Side-chain changes in a minibinder against PqqD

The site on clostridial coenzyme PQQ synthesis protein D (PqqD) poses a mixed chemical problem: hydrophobic helical surfaces lie among charged side chains, beside a strand with exposed backbone. A binder, here a helical one of 64 residues, has to cover nonpolar surface without leaving polar groups buried and unpaired. Every structure described, and every gain, loss or lack of effect, is a computational estimate rather than a measurement.

Target sequence: MKDNFLLYVPKKSEKVNWEKRGDKVMFLFYHDKLIEKMVRLFVKKPRVTTLELDDIGTAVWELIDGEKNVYEIGQQLKERFGERVEPLYERLSLFMRYLNRRGWIYFSKKGDTK

Starting binder, the first running best: DNHVPEDFAEFFRGLPPRIMREFKDAAGDPDRLTRAFFRYMGFTSPGTVKQLARDFLIFLKQEQ

Computed backbone of the complex, before any changes:
């Protein structure tokens, strides 16, 4: 039996660390312990693993509210960004799958509002 | 190491066949591959898109 992925409702994981810096969302893993910060300084690598979303990806993230399904999110992206999001549902579905594989979102099936 | 984590490998394995074919066809040309990734994964920064393209090349190698 095949589920229509567009009817899934994405929800942000409570475990994901993210913030909006300027007009872009960034995902972060903080290394808050002093000892880890000192080791990072010696290696000169980013203190956190980060991923910055562009303006469209930021809009997707902000539309993930636990109520809209993937189809509804896509329709709002199309209204806001037009041709820039095409091919819309191929890109959006891959992006949602990517976020899910990172553990940053999870899905509920249609009709599961709790 | 010379492999992608399992969650990224699962992501790449789950690509629709048409998209997987497009990425494989572009795999020999870094600029072409990056443009293909930008077409489908472009909701992230250009640096992230480039990293995903690199990870895909590692994925292809480990799947052979």
């Amino acid at each position: 039996m095949k589920d229509n992925f567009l009817l899934y409702v994405p929800k942000k994981s409570e475990k994901v660390n993210w913030e909006k810096r300027g007009d872009k969302v960034m995902f972060l893993f903080y290394h808050d312990k002093l000892i880890e910060k000192m080791v990072r300084l010696f290696v000169k690598k980013p203190r956190v693993t980060t991923l910055e979303l562009d303006d469209i990806g930021t809009a997707v993230w902000e539309l993930i509210d636990g109520e809209k399904n993937v189809y509804e999110i896509g329709q709002q992206l199309k209204e806001r960004f037009g041709e820039r999001v095409e091919p819309l549902y191929e890109r959006l579905s891959l992006f949602m799958r990517y976020l899910n594989r990172r553990g940053w979102i999870y899905f509920s099936k249609k009709g599961d509002t709790k | 190491d010379n492999h992608v984590p399992e969650d990224f490998a699962e992501f790449f394995r789950g690509l629709p066949p048409r998209i997987m074919r497009e990425f494989k066809d572009a795999a020999g040309d870094p600029d072409r591959l990056t443009r293909a990734f930008f077409r489908y994964m472009g909701f992230t920064s250009p640096g992230t898109v480039k990293q995903l393209a690199r990870d895909f090349l590692i994925f292809l190698k480990q799947e052979q």

1. Changing binder Ile19 to Leu in helix 2 and Phe43 to Tyr in the loop after helix 3 leaves predicted binding unchanged. Either residue at 19 only grazes target Leu94. Tyr43 keeps the backbone hydrogen bond to target Asp54 and sits in the same pocket of Ile56, Gly57, Val60, Arg91, Leu92 and Phe95, which apparently tolerates a hydroxyl. Binder Tyr40 loses its packing against target Leu94. Neither change is kept.

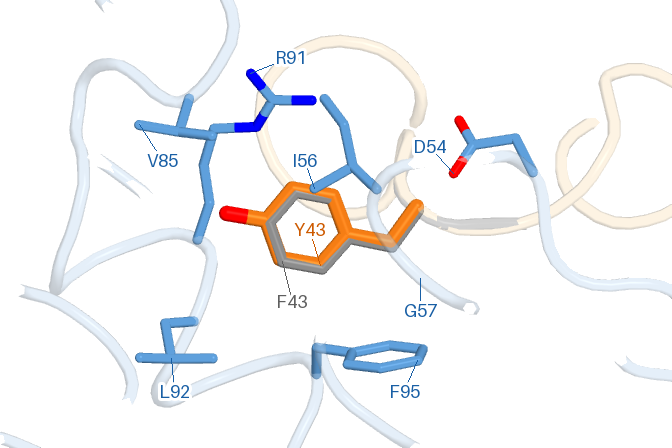
Phe43 to Tyr among target Asp54, Ile56, Arg91 and Phe95, with the old side chain gray, the new one orange and target residues blue. In every panel, a dashed line is a polar contact in that particular model; only those that persist from model to model count as bonds in the text.

2. Binder Phe11 to Leu, in helix 1, is predicted to impair binding. The ring lies across target Leu94, Arg97, Tyr98 and Arg101, whereas the mutant cannot be placed reliably. Leucine probably covers too little of this helical face, and Phe11 stays.

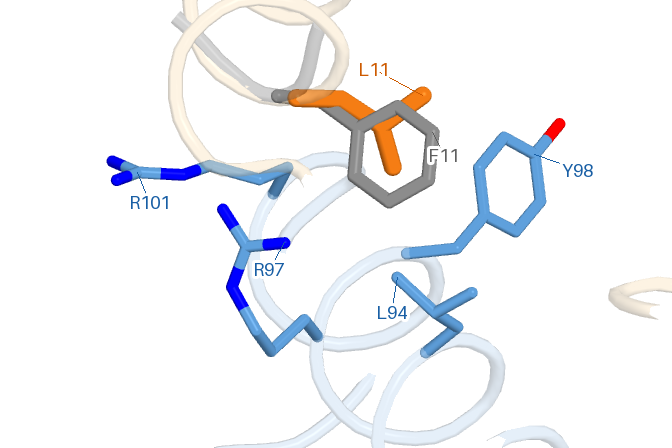
Phe11 to Leu, overlaid on the earlier design's pose, with target Leu94, Arg97, Tyr98 and Arg101.

3. For binder Phe8 to Asp in helix 1 with Met41 to Asp in the loop, the predicted effect is negative. Phe8 rests against target Arg102, and Met41 against target Leu94 and Tyr98; the mutant has no dependable bound model and is dropped. Burying a carboxylate in place of methionine could be costly, but the two changes cannot be judged separately.

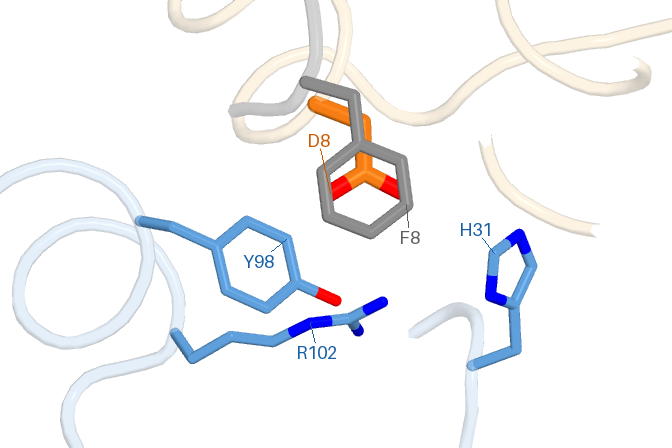
Phe8 to Asp, with target His31, Tyr98 and Arg102.

4. Binder Thr48 to Phe, in helix 4, is computed to be neutral. The ring keeps contact with target Leu51 and reaches Tyr98, and binder Asp7 gains a salt bridge to target Arg102. However, binder Phe11, Met41 and Ser45 lose packing against target Arg97, Tyr98 and Glu52, respectively. The gains and losses may cancel, and the running best stands.

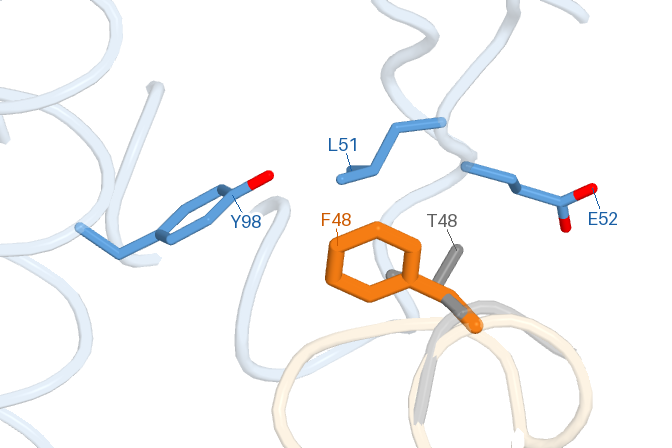
Thr48 to Phe, with target Leu51, Glu52 and Tyr98.

5. Predicted binding is unchanged by binder Asp7 to Ile in helix 1. Both side chains merely brush target Arg101, so the added hydrocarbon seems to find little to cover. Binder Tyr40 slips off target Leu94, and the change is not kept.

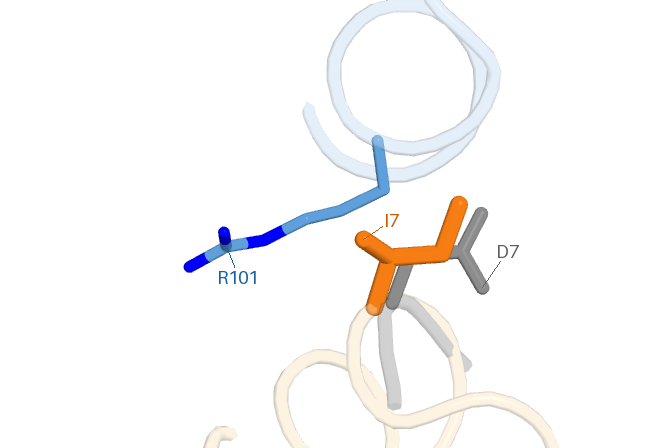
Asp7 to Ile, with target Arg101.

6. Binder Leu52 to Ile, in helix 4, has no appreciable predicted effect. Both isomers lean on target Tyr98, suggesting that this contact is indifferent to where the side chain branches. Leu52 stays.

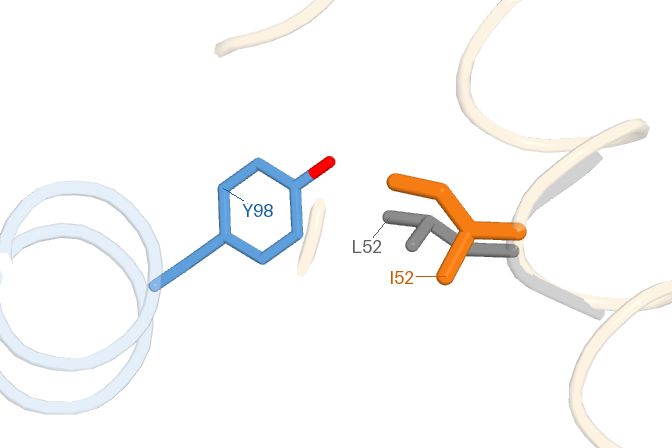
Leu52 to Ile, with target Tyr98.

7. With Phe43 to Leu in its loop, the binder is predicted to bind worse. No reliable pose emerges, and Phe43 is retained. Since tyrosine is tolerated, the pocket between target Ile56 and Phe95 probably needs the volume and flat shape of a ring as well as hydrophobicity.

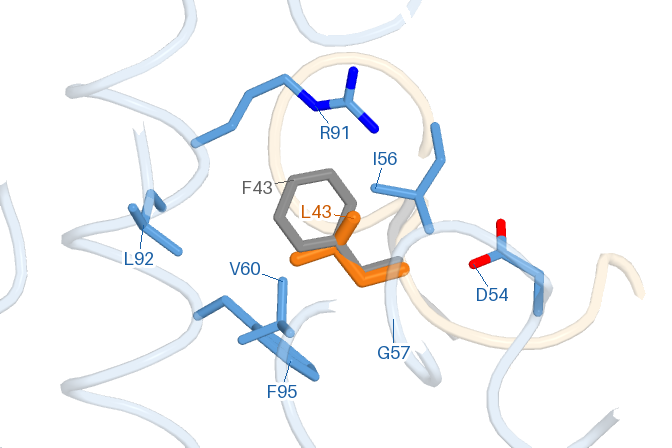
Phe43 to Leu, with target Ile56, Val60, Leu92 and Phe95.

8. Binder Arg18 to His, in helix 2, is predicted to bind about equally well. The salt bridge to target Glu90 becomes a hydrogen bond, so a full charge pair appears unnecessary here. The running best keeps arginine.

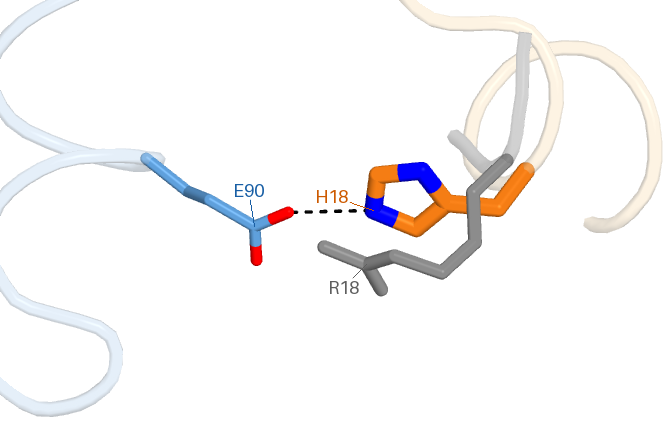
Arg18 to His, with target Glu90.

9. The predicted effect of binder Asp7 to Ser is neutral. A glancing contact with target Arg101 becomes a hydrogen bond involving backbone, while binder Ser45 loses packing against target Glu52. An exposed hydrogen bond competes with water and may add little. The change is not carried forward.

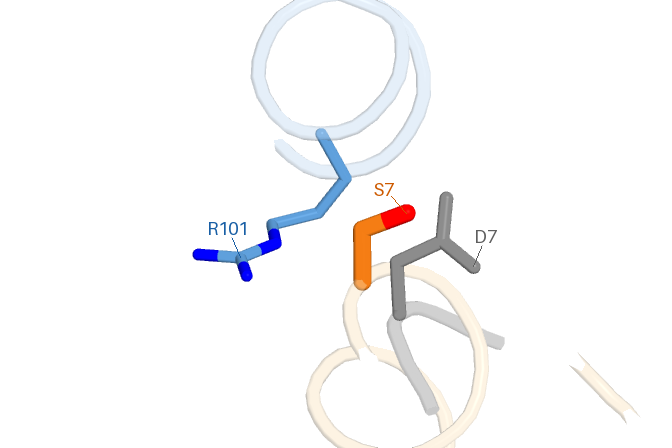
Asp7 to Ser, with target Arg101.

10. Binder Phe43 to Asn is computed to be unfavorable. The mutant has no trustworthy placement and is discarded. A small amide would presumably underfill the pocket and shed water to sit among target Ile56, Val60, Leu92 and Phe95, whose side chains offer no polar partner.

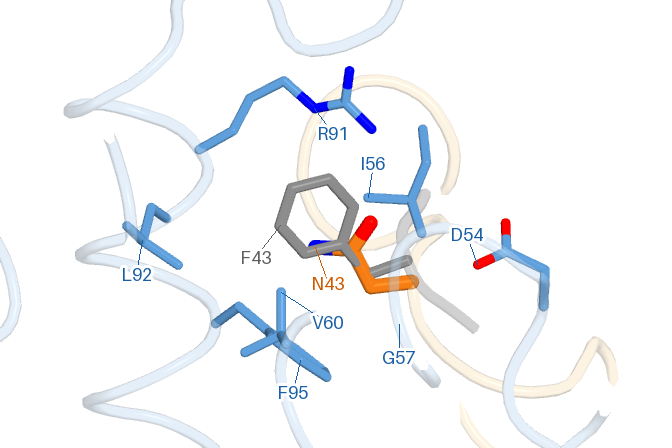
Phe43 to Asn, with target Ile56, Val60, Leu92 and Phe95.

11. Together, binder Arg39 to Tyr in helix 3 and Thr44 to Leu in the loop are predicted to improve binding greatly. Tyr39 preserves the backbone hydrogen bond to target Arg91 and adds packing against Pro87. Where Thr44 meets target Leu51, Leu44 lies against target Phe95 and Tyr98. Binder Ser45 gains a hydrogen bond to the backbone of target Glu52, although binder Phe11 loses its packing with target Leu94. Burying more nonpolar surface around the pocket is a plausible cause, but neither change can be credited alone. This mutant becomes the running best.

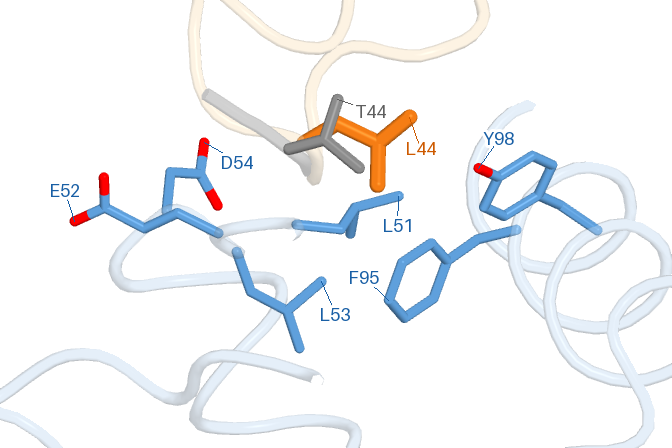
Thr44 to Leu, with target Leu51, Phe95 and Tyr98.

12. Predicted binding is improved by binder Thr48 to Ala in helix 4. Both residues touch target Leu51, so the contacts do not explain the gain. Alanine's greater preference for a helix may contribute. Ala48 joins the running best.

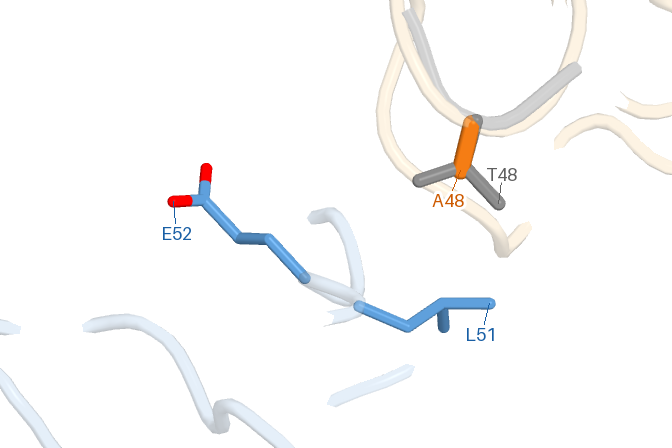
Thr48 to Ala, with target Leu51 and Glu52.

13. Combining binder Phe11 to Leu in helix 1 with Ser45 to Asn in the loop sharply reduces predicted binding. Leu11 holds target Arg97 but gives up Tyr98 and Arg101. Ser45 bonds to target Glu52 through both backbone and hydroxyl, whereas Asn45 only skims target Leu51 and Glu52. Binder Leu15 gains packing with target Leu94, but binder Phe43 loses target Leu92, and the running best's salt bridge from Asp7 to target Arg102 breaks. Leu11 is already unfavorable alone in mutant 2, and losing the strand pairing probably adds to that. Both changes are rejected.

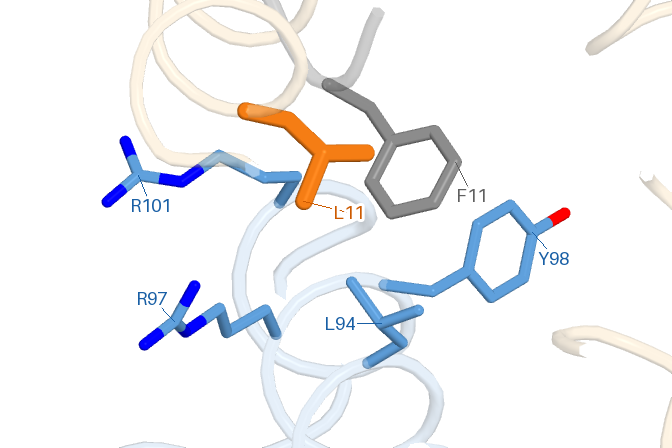
Phe11 to Leu, with target Leu94, Arg97, Tyr98 and Arg101.

14. Binder Phe8 to Leu, in helix 1, is computed to be favorable. The ring sits against target Tyr98 and Arg102 in the running best, while leucine scarcely reaches Tyr98. This loss of contact offers no explanation for the improvement. Leu8 is carried forward.

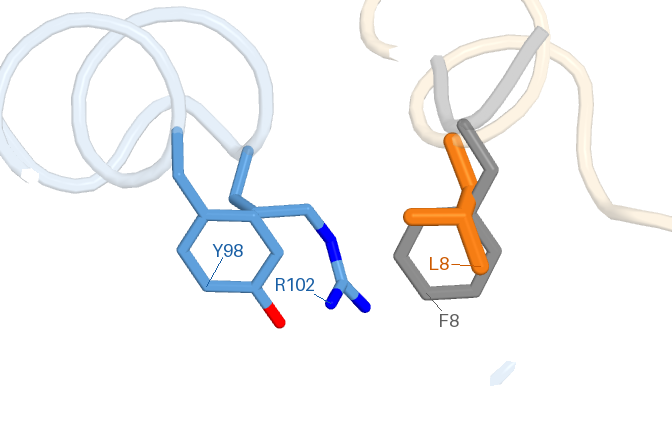
Phe8 to Leu, with target Tyr98 and Arg102.

15. Binder Tyr40 to Glu, in helix 3, leaves predicted binding about the same. Packing against target Glu90 and Leu94 gives way to faint contact with Arg91 and Leu94. Binder Arg18 also loses its salt bridge, and binder Tyr39 and Leu44 lose packing with target Pro87 and Tyr98, respectively. The contacts do not show why these losses cost so little. Tyr40 stays.

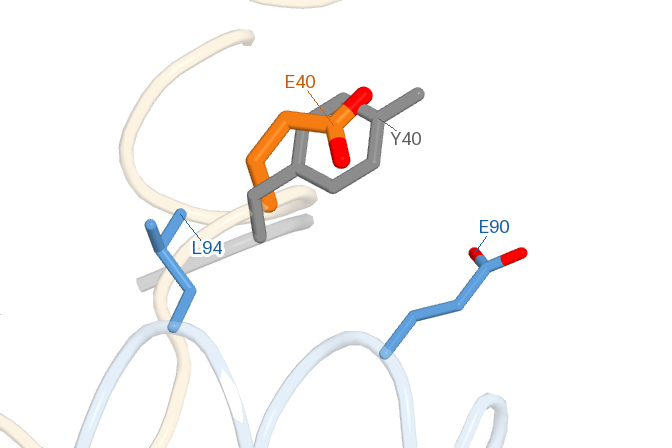
Tyr40 to Glu, with target Glu90 and Leu94.

16. For binder Tyr39 to Phe, in helix 3, the predicted effect is neutral. Packing against target Pro87 and the backbone hydrogen bond to Arg91 both persist, so the hydroxyl looks dispensable. Binder His3 gains a hydrogen bond to target Asp32, but the running best stands.

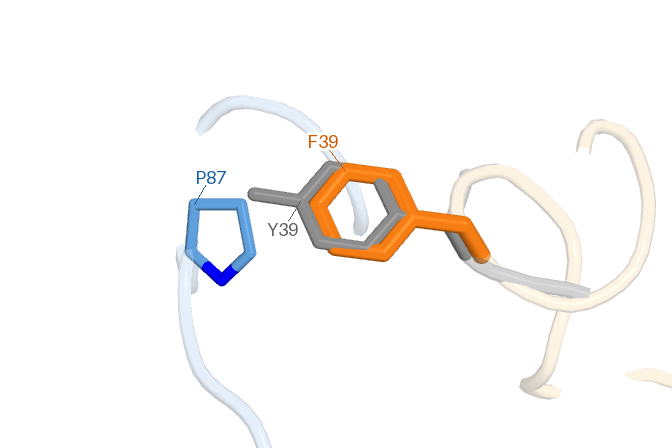
Tyr39 to Phe, with target Pro87.

17. Binder Asp7 to Gln is predicted neither to improve nor to impair binding. The salt bridge to target Arg102 is replaced by marginal contact with Arg101 and Arg102, suggesting that this peripheral charge pair is worth little. Asp7 remains.

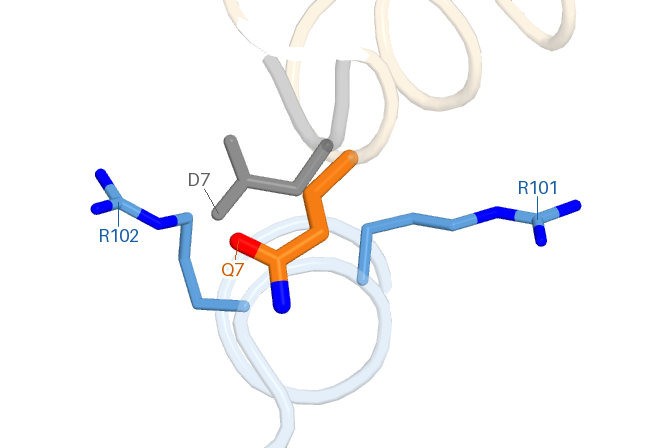
Asp7 to Gln, with target Arg101 and Arg102.

18. With binder Arg18 to Met, in helix 2, predicted binding is unchanged. Methionine forfeits the salt bridge to target Glu90 and finds no lasting partner, while binder Gly14 gains a backbone hydrogen bond to target Arg97. As with histidine, the charge seems optional. The change is not kept.

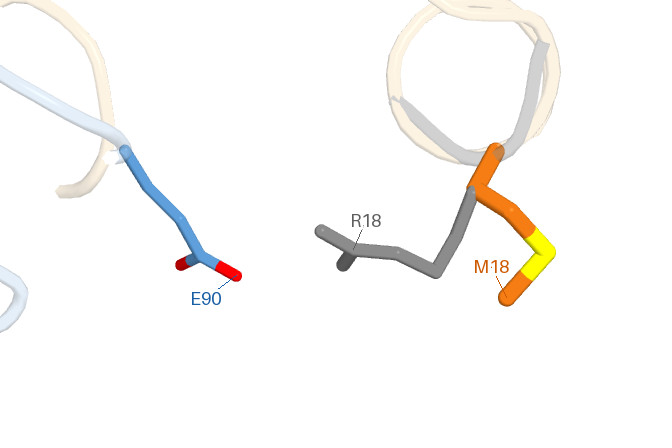
Arg18 to Met, with target Glu90.

19. Binder Glu10 to Trp in helix 1 and Phe38 to Tyr in helix 3 are together computed to be neutral. Trp10 still lies against target Arg101 but cannot form glutamate's salt bridge; contact between the ring and the cation may compensate. Either ring at 38 hardly meets target Arg91. Neither change is adopted.

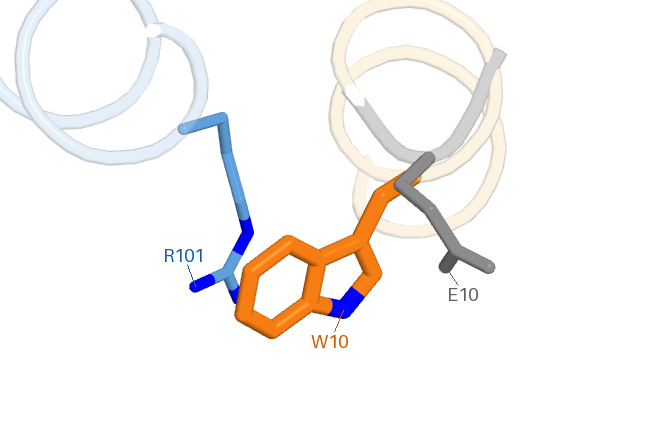
Glu10 to Trp, with target Arg101.

The best design overall is mutant 14, which carries Phe8 to Leu, Arg39 to Tyr, Thr44 to Leu and Thr48 to Ala. It is predicted to bind far better than the starting binder, and its interface is modelled with confidence.

Final sequence: DNHVPEDLAEFFRGLPPRIMREFKDAAGDPDRLTRAFFYYMGFLSPGAVKQLARDFLIFLKQEQ

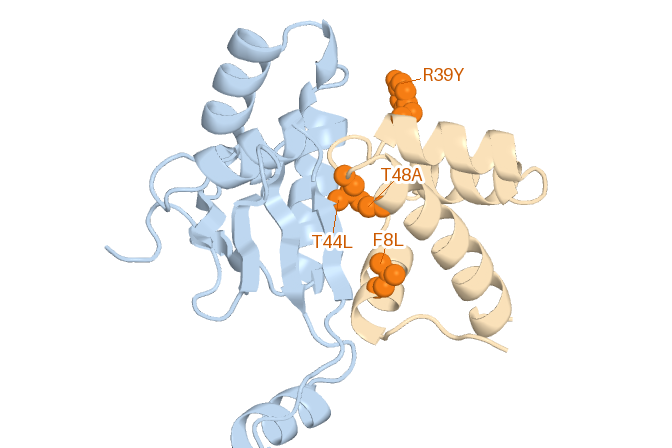
The final complex, with the target pale blue, the binder pale orange and side chains that differ from the start as orange spheres.

The predictions favor a binder built around two aromatic anchors: Phe or Tyr at 43, in the pocket lined by target Ile56, Val60, Leu92 and Phe95, and Phe11 across target Arg97, Tyr98 and Arg101. The binder loop pairs with target backbone at Asp54 and Glu52 through residues 43 and 45, with serine's hydroxyl adding a bond, while its Met41 covers target Leu94 and Tyr98. An aromatic ring at binder position 39 and leucine at 44 are favored as a pair, as are alanine at 48 and leucine at 8 individually.

The salt bridges from binder positions 7, 10 and 18 appear replaceable, and position 40 tolerates glutamate. The predictions argue against leucine at either anchor, asparagine at 43, aspartates at 8 and 41 together, and asparagine at 45 at least when combined with Leu11.